User: How does a small protein grip a surface where exposed hydrophobic side chains lie beside a cluster of positive charges? The target is a head-tail adaptor protein from Bacillaceae, and the binder is a helical minibinder of 92 residues.

Target: MMYLRQGKSSVEIGELRTKIDICVEGTEIDRKNGIQKTVYNSILTTRAKVIGESGKAFLGADRELHQVRKRVFLRKRRNLQLTEKHFIRLEDGYVYKIYSLNEYDVMFNELLLQRIEQ

Starting binder: SELEKEYLNADFPPMDPVVVYFANHLVEEGFSEEEAVELAIEFYDIMKELAKKGAKEYMKKGISANEFEDEFFIYMLKKFKKYLEEKKKEKQ

In silico complex, binder last:
Amino acid sequence: MMYLRQGKSSVEIGELRTKIDICVEGTEIDRKNGIQKTVYNSILTTRAKVIGESGKAFLGADRELHQVRKRVFLRKRRNLQLTEKHFIRLEDGYVYKIYSLNEYDVMFNELLLQRIEQ
Amino acid sequence: SELEKEYLNADFPPMDPVVVYFANHLVEEGFSEEEAVELAIEFYDIMKELAKKGAKEYMKKGISANEFEDEFFIYMLKKFKKYLEEKKKEKQ
């Protein structure tokens, strides 16, 4: 028998409901002043399971938002190989970098995301 | 057309990952490895035929292959849950 179990819980039915954008970094030039700015262009919109690893992260009671981290389970695709050079835009409108990309099981990859400052 | 090329290149659903994934679920639910693989292959064959029909309908509506794949994948997970419950009842 081929390897049938990876010792991890399956992604459950109904959990793949969140639309996400897989993006690549690009640049745009502001026509008014010629200044170059970083933009993130969607190459694929897909559904995934998204889990917040923590809510707001605080250093001290009067500080908000240091980093927002997300854990994303995304279906493997033969026509798209994700790398740490890809970025993820979530429903909150923020862009996240992929700081960890791991195989979770035969069907899903696991992405650990960190919000980038925009 | 570019849309027709998208659907032809999709290779969906992929047999080996689907069979392994659902066979693992069946083993977790108490089926033997041989039963689990046989049932997962049967399930895959059903899903493959439904995907062919669904792809034709979605393509006629101008829906991208990626959107079809995402929706069909969710549908397949739902159908497997029902399939699993039916097979568990038949076994017990």

Model: It has to cover the greasy patch while giving the charges partners. At the start, binder Y21 and F73 lie against target M107 and F108, while binder D11, E69 and D70 pair with target arginines. All the structures and outcomes here are computed predictions, with no measurement behind them. Each variant is compared with the parent sequence, meaning the best design up to that point.

User: For binding to the target, is the D45K variant an upgrade or a downgrade?

Model: A predicted upgrade, and it becomes the parent sequence. Neither side chain at this helix 3 position keeps contact with the target. Elsewhere, binder I74 gains packing against target I13, and binder N66 loses a hydrogen bond to the target T45 backbone. Any benefit of the charge reversal seems indirect.

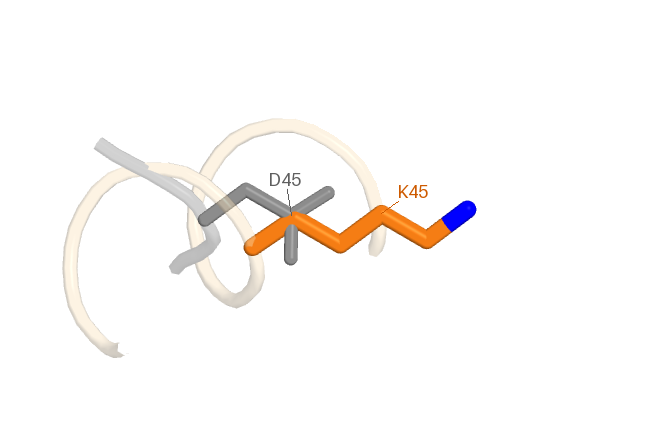
D45K, with no target residue near enough to draw; close-ups show the old side chain gray, the new one orange and target residues blue. Here and below, any dashes link polar atoms that lie close in one sampled model; the text counts only contacts that most of the models share.

User: What does K5R do to affinity?

Model: It leaves predicted affinity about the same, so K5 stays. The mutation preserves the positive charge in helix 1, and neither residue engages the target.

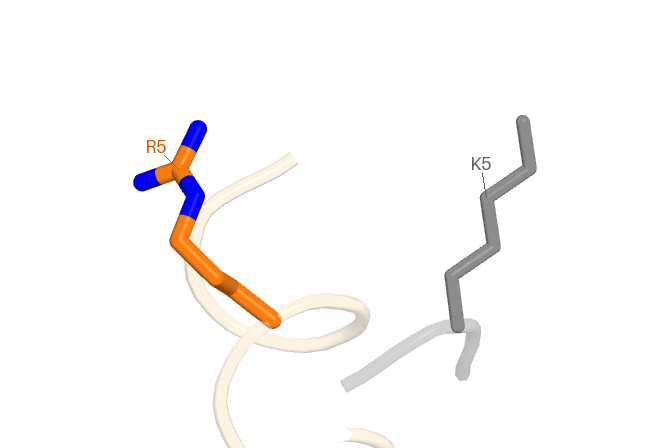
K5R, with the old binder laid onto the new pose and no target residue within drawing range.

User: Would V18I + E33I make the binder better?

Model: Probably not; it looks worse in the prediction and is dropped. In helix 2, I18 rests on target M107, which valine only grazes, and in helix 3, I33 meets target L4 as glutamate does. Binder H25 loses its hydrogen bond to target S10. The extra hydrophobic bulk brings no net gain.

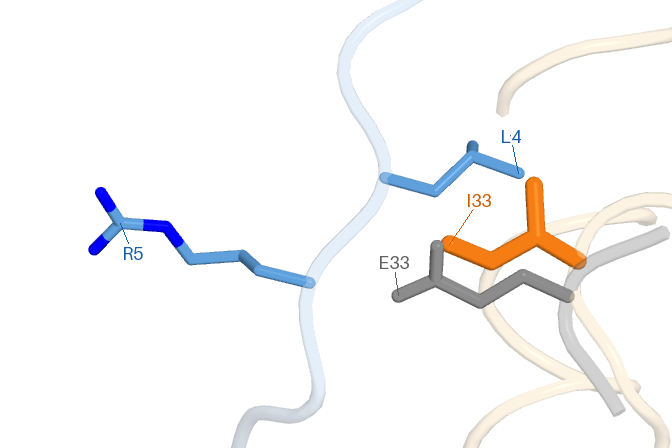
E33I beside target L4 and R5.

User: Where does E28Q + N66D + D70Q stand relative to the parent sequence?

Model: Far behind in predicted binding, with no reliable placement on the target. In the parent's helix 4, D70 forms salt bridges with target R75 and R77, and N66 hydrogen-bonds to that same R77. Binder E28 merely brushes target K8. Neutralizing D70 is a plausible cause, though the mutations are not separated.

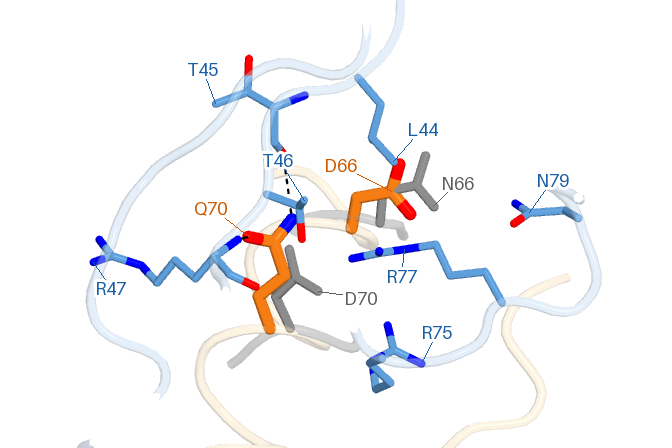
D70Q and N66D with target L44, T46, R75 and R77.

User: Can F12R + N24D + E69N out-bind the parent sequence?

Model: No, it is predicted to fall short. Binder N24, in helix 2, hydrogen-bonds to the backbone of target L4 and R5, whereas D24 lets go. In helix 4, N69 gives up glutamate's salt bridges with target R75 and R78. Loop residue R12 gains a backbone hydrogen bond to target R78, apparently too little compensation.

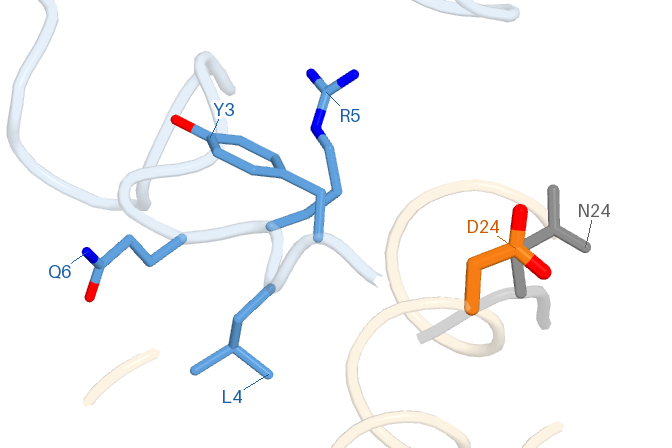
N24D near target Y3, L4, R5 and Q6.

User: Is A23F + N66K + F73Y an upgrade or a downgrade?

Model: A large predicted downgrade, with no dependable pose to inspect. The parent's F73 nestles among target L16, R75, M107 and F108, where an added hydroxyl may fit poorly. Binder K66 would put positive charge near target R77, and F23 adds bulk in helix 2 beside target L4. Any of these could contribute.

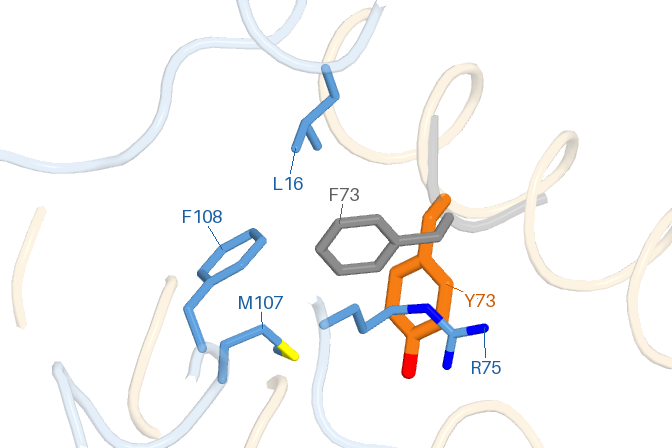
F73Y, laid onto the earlier design's pose, among target L16, R75, M107 and F108.

User: What does P17D + V20I do to affinity?

Model: It raises predicted affinity, and both helix 2 mutations carry forward. Like proline, D17 only skims target V106 and M107, while I20 keeps valine's contact with target V106 but loses M2. Binder D11 gains hydrogen bonds to the backbone of target R78 and N79, which may outweigh those lost by binder Y21 and H25.

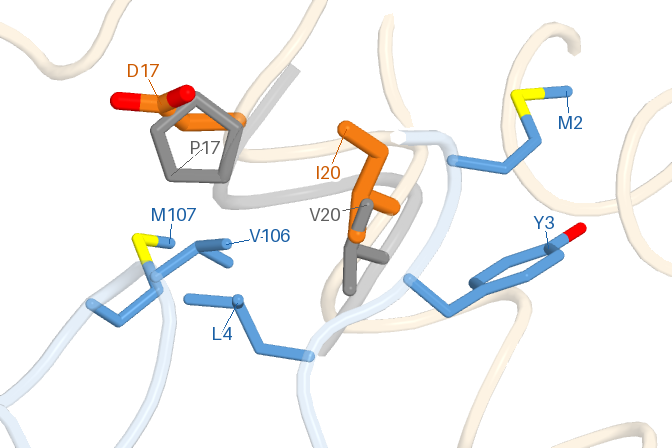
V20I and P17D with target M2, L4, V106 and M107.

User: Would E28K + D70E + L77M improve the binder?

Model: Probably not; the modelled result is far worse. Binder E70 retains aspartate's links to target T46, R75 and R77, M77 reaches target F108 as well as I13, and K28 hardly meets the target. Binder N66, however, loses its hold on target L44 and R77. Perhaps the longer acid displaces its helix neighbor, but that is not isolated here.

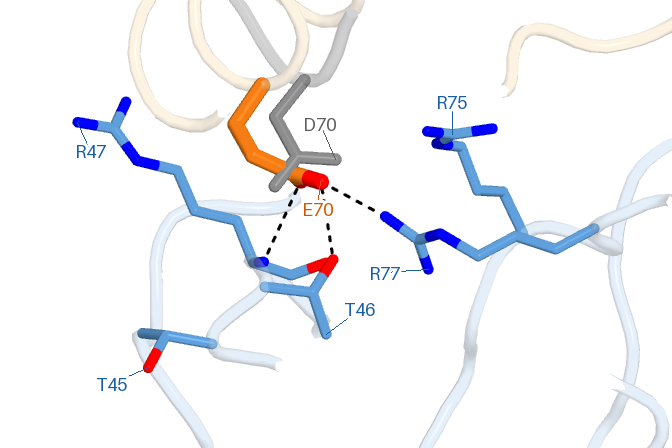
D70E with target T46, R47, R75 and R77.

User: Where does L77M alone stand?

Model: Behind the parent sequence in predicted binding. Both side chains lie against target I13 from helix 4, but binder D11 trades its salt bridge with target R78 for one with R77 and sheds some packing. The setback is smaller than the triple mutant's, suggesting that E28K, D70E or both add harm there.

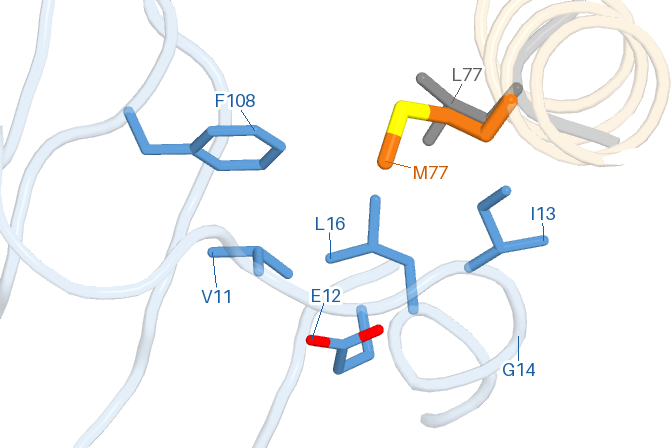
L77M near target I13, L16 and F108.

User: Can D11P + F80Y out-bind the parent sequence?

Model: No, the prediction has it falling short. Binder D11 lies along target R77, R78 and N79, making hydrogen bonds and a salt bridge. Proline has no charge or polar side chain and keeps none of this. Binder position 80 is off the interface either way, so the loop mutation is the likelier cause.

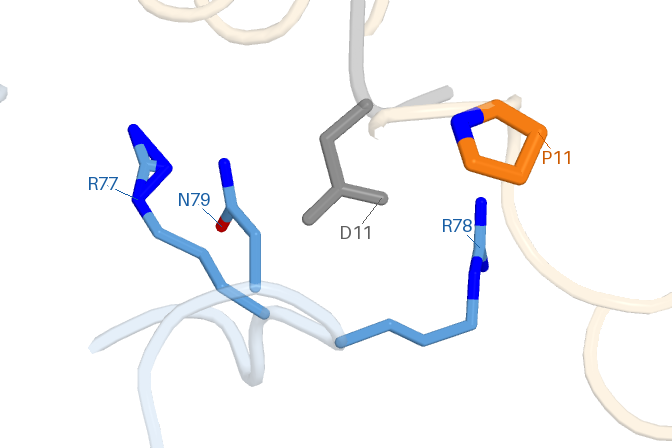
D11P beside target R77, R78 and N79.

User: Is P13L + N24V an upgrade or a downgrade for binding?

Model: A computed downgrade. Binder V24 gains packing against target L4, where this parent's asparagine has no lasting contact, but L13 loses proline's contact with target M107. Binder D11 also loses hydrogen bonds, so the rigid proline may help position the loop.

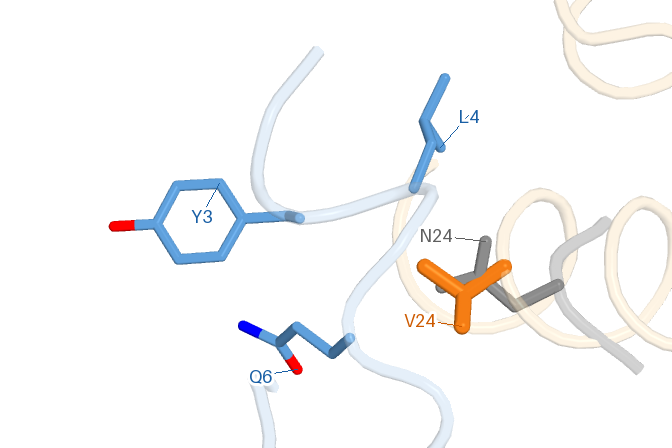
N24V near target Y3, L4 and Q6.

User: What does D17E + L77G do to affinity?

Model: It raises expected affinity, giving a new parent sequence. The longer E17 forms a salt bridge with target K76 and settles against V106, which aspartate only grazes. Binder G77 surrenders most of leucine's contact with target I13, but binder Y21 and F22 now pack there. Both the acid's reach and this repacking could help.

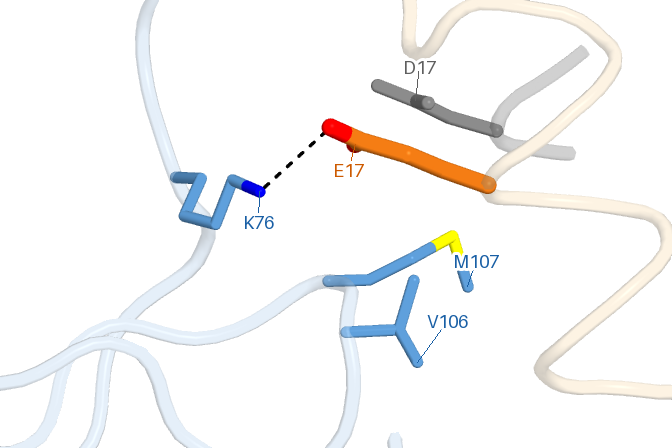
D17E with target K76, V106 and M107.

User: Would E57I make the binder better?

Model: Probably not; it is predicted to be worse. Neither residue at this helix 3 position holds the target. Binder V19 and I20 gain contact with target M2, while loop residues D11 and P13 lose contacts. No direct interaction explains the decline.

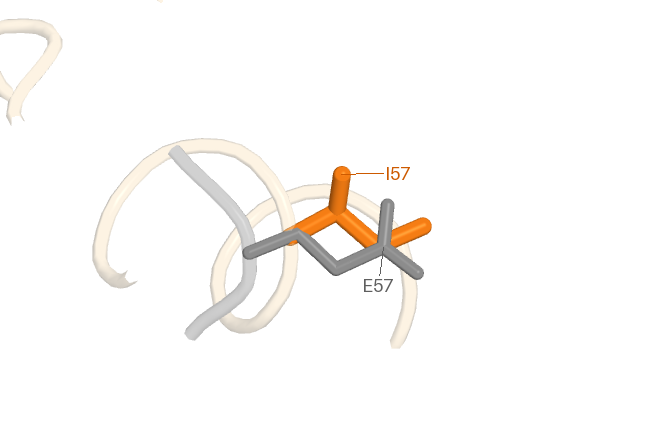
E57I, with no target residue close enough to show.

User: Where does F12L + E17D stand against the parent sequence?

Model: Far behind, as modelled. Binder D17 still pairs with target K76 and touches V106, and L12 lightly brushes target R78, where phenylalanine has no stable contact. Binder D11 loses packing on target R77 and R78 along with a hydrogen bond, so a shifted loop is one possible explanation.

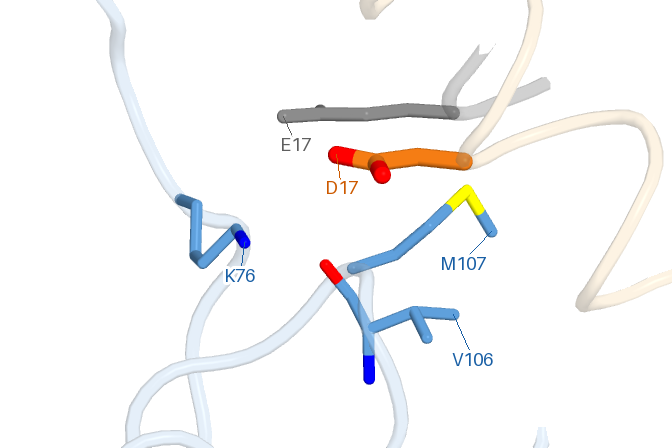
E17D beside target K76, V106 and M107.

User: Can E17D + E71D out-bind the parent sequence?

Model: No, its predicted binding falls far short. Binder D17 again keeps its partners, and D71 in helix 4 adds a salt bridge with target R47, although binder N66 loses a hydrogen bond to target R75. These contacts hardly explain so large a drop. Two poor variants sharing E17D cast suspicion on the shorter acid.

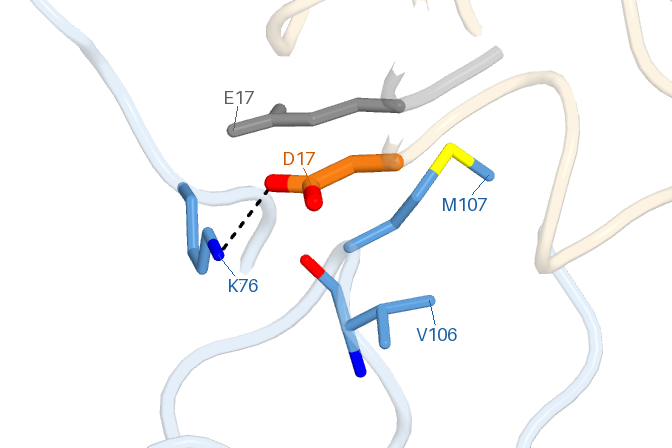
E17D facing target K76, V106 and M107.

User: Is A10L + D16E + V37I an upgrade or a downgrade?

Model: An upgrade in predicted binding, and all three join the parent sequence. E16 in helix 2 just reaches target M2, while L10 in the loop and I37 in helix 3 remain off the interface. Binder D11 gains hydrogen bonds to target R75 and N79, hinting at a better seated loop, though no single mutation can take credit.

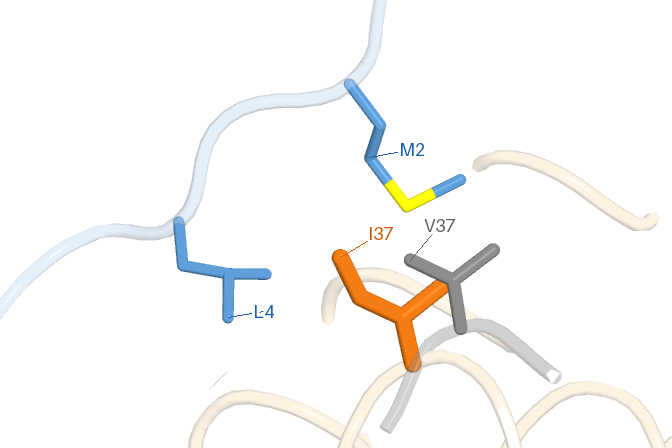
V37I with target M2 and L4.

User: What does F12I + E28D do to affinity?

Model: It leaves computed affinity essentially alone, so neither is kept. In helix 2, D28 swaps a glancing contact with target K8 for a salt bridge with R5, while binder position 12 still only grazes target R78. Hydrogen bonds lost by binder D11 and Y21 may cancel the gain.

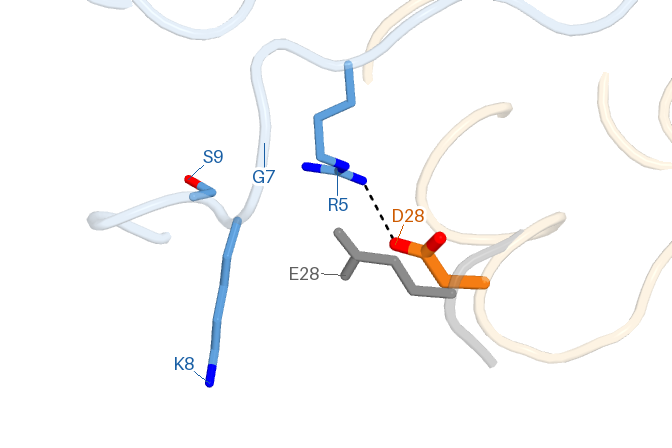
E28D near target R5, G7, K8 and S9.

User: Would F12L + S64P make the binder better?

Model: Probably not; the prediction looks unchanged, and the parent sequence stays. Binder L12 gains a backbone hydrogen bond to target R78, binder D11 loses one to target N79, and loop position 64 remains out of contact. F12L seems tolerable here, which adds to the suspicion of E17D in their earlier pairing.

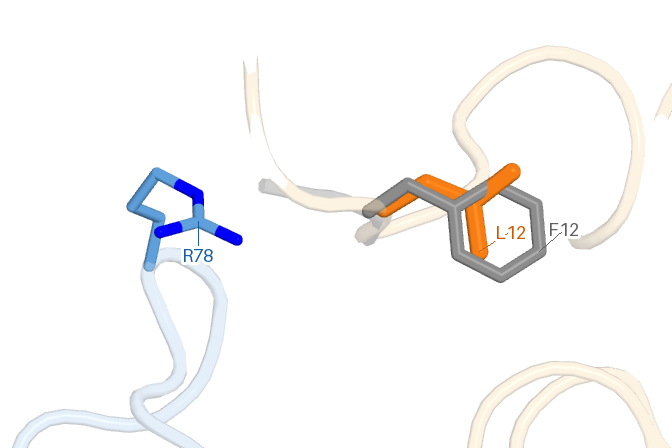
F12L beside target R78.

User: Which design is best overall?

Model: The one carrying A10L + D16E + P17E + V20I + V37I + D45K + L77G. It is predicted to bind far better than the starting binder, with a confidently modelled interface.

Final binder: SELEKEYLNLDFPPMEEVVIYFANHLVEEGFSEEEAIELAIEFYKIMKELAKKGAKEYMKKGISANEFEDEFFIYMGKKFKKYLEEKKKEKQ

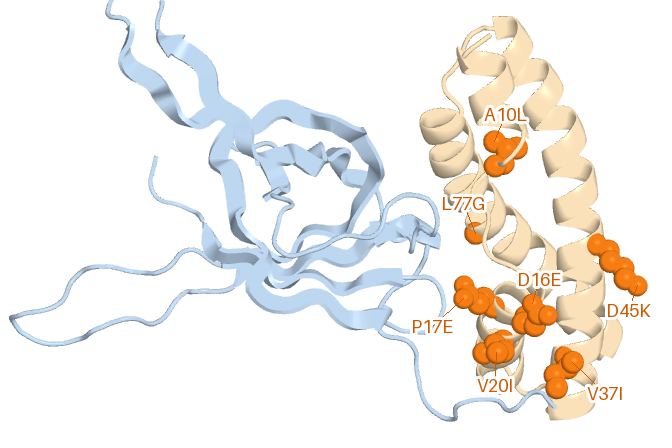
The whole final complex, with the target pale blue, the binder pale orange and side chains that differ from the start as orange spheres.

User: What does this target want from a binder?

Model: The predictions favor a hydrophobic center bordered by acids. Binder Y21, F22 and F73 supply aromatic rings for the patch around target I13, M107 and F108, while aliphatic V19 and I20 between them cover target M2 and V106. Binder E69 pairs with target R75, and binder D70 with both R75 and R77, supported by hydrogen bonds from binder N66. Glutamate appears preferable to aspartate at binder position 17, facing target K76 and R78. Binder D11 holds the target loop around N79, binder P13 rests on target M107, and binder N24 offers an amide to the target R5 backbone.

The predictions argue against L77M and E57I, each unfavorable alone. They also discourage replacing binder D11, P13, N24, N66, E69, D70 or F73, though that evidence comes from combined mutations. An added salt bridge or hydrophobic contact is not enough in itself, so avoid gaining one at the expense of the polar network around the target's arginines.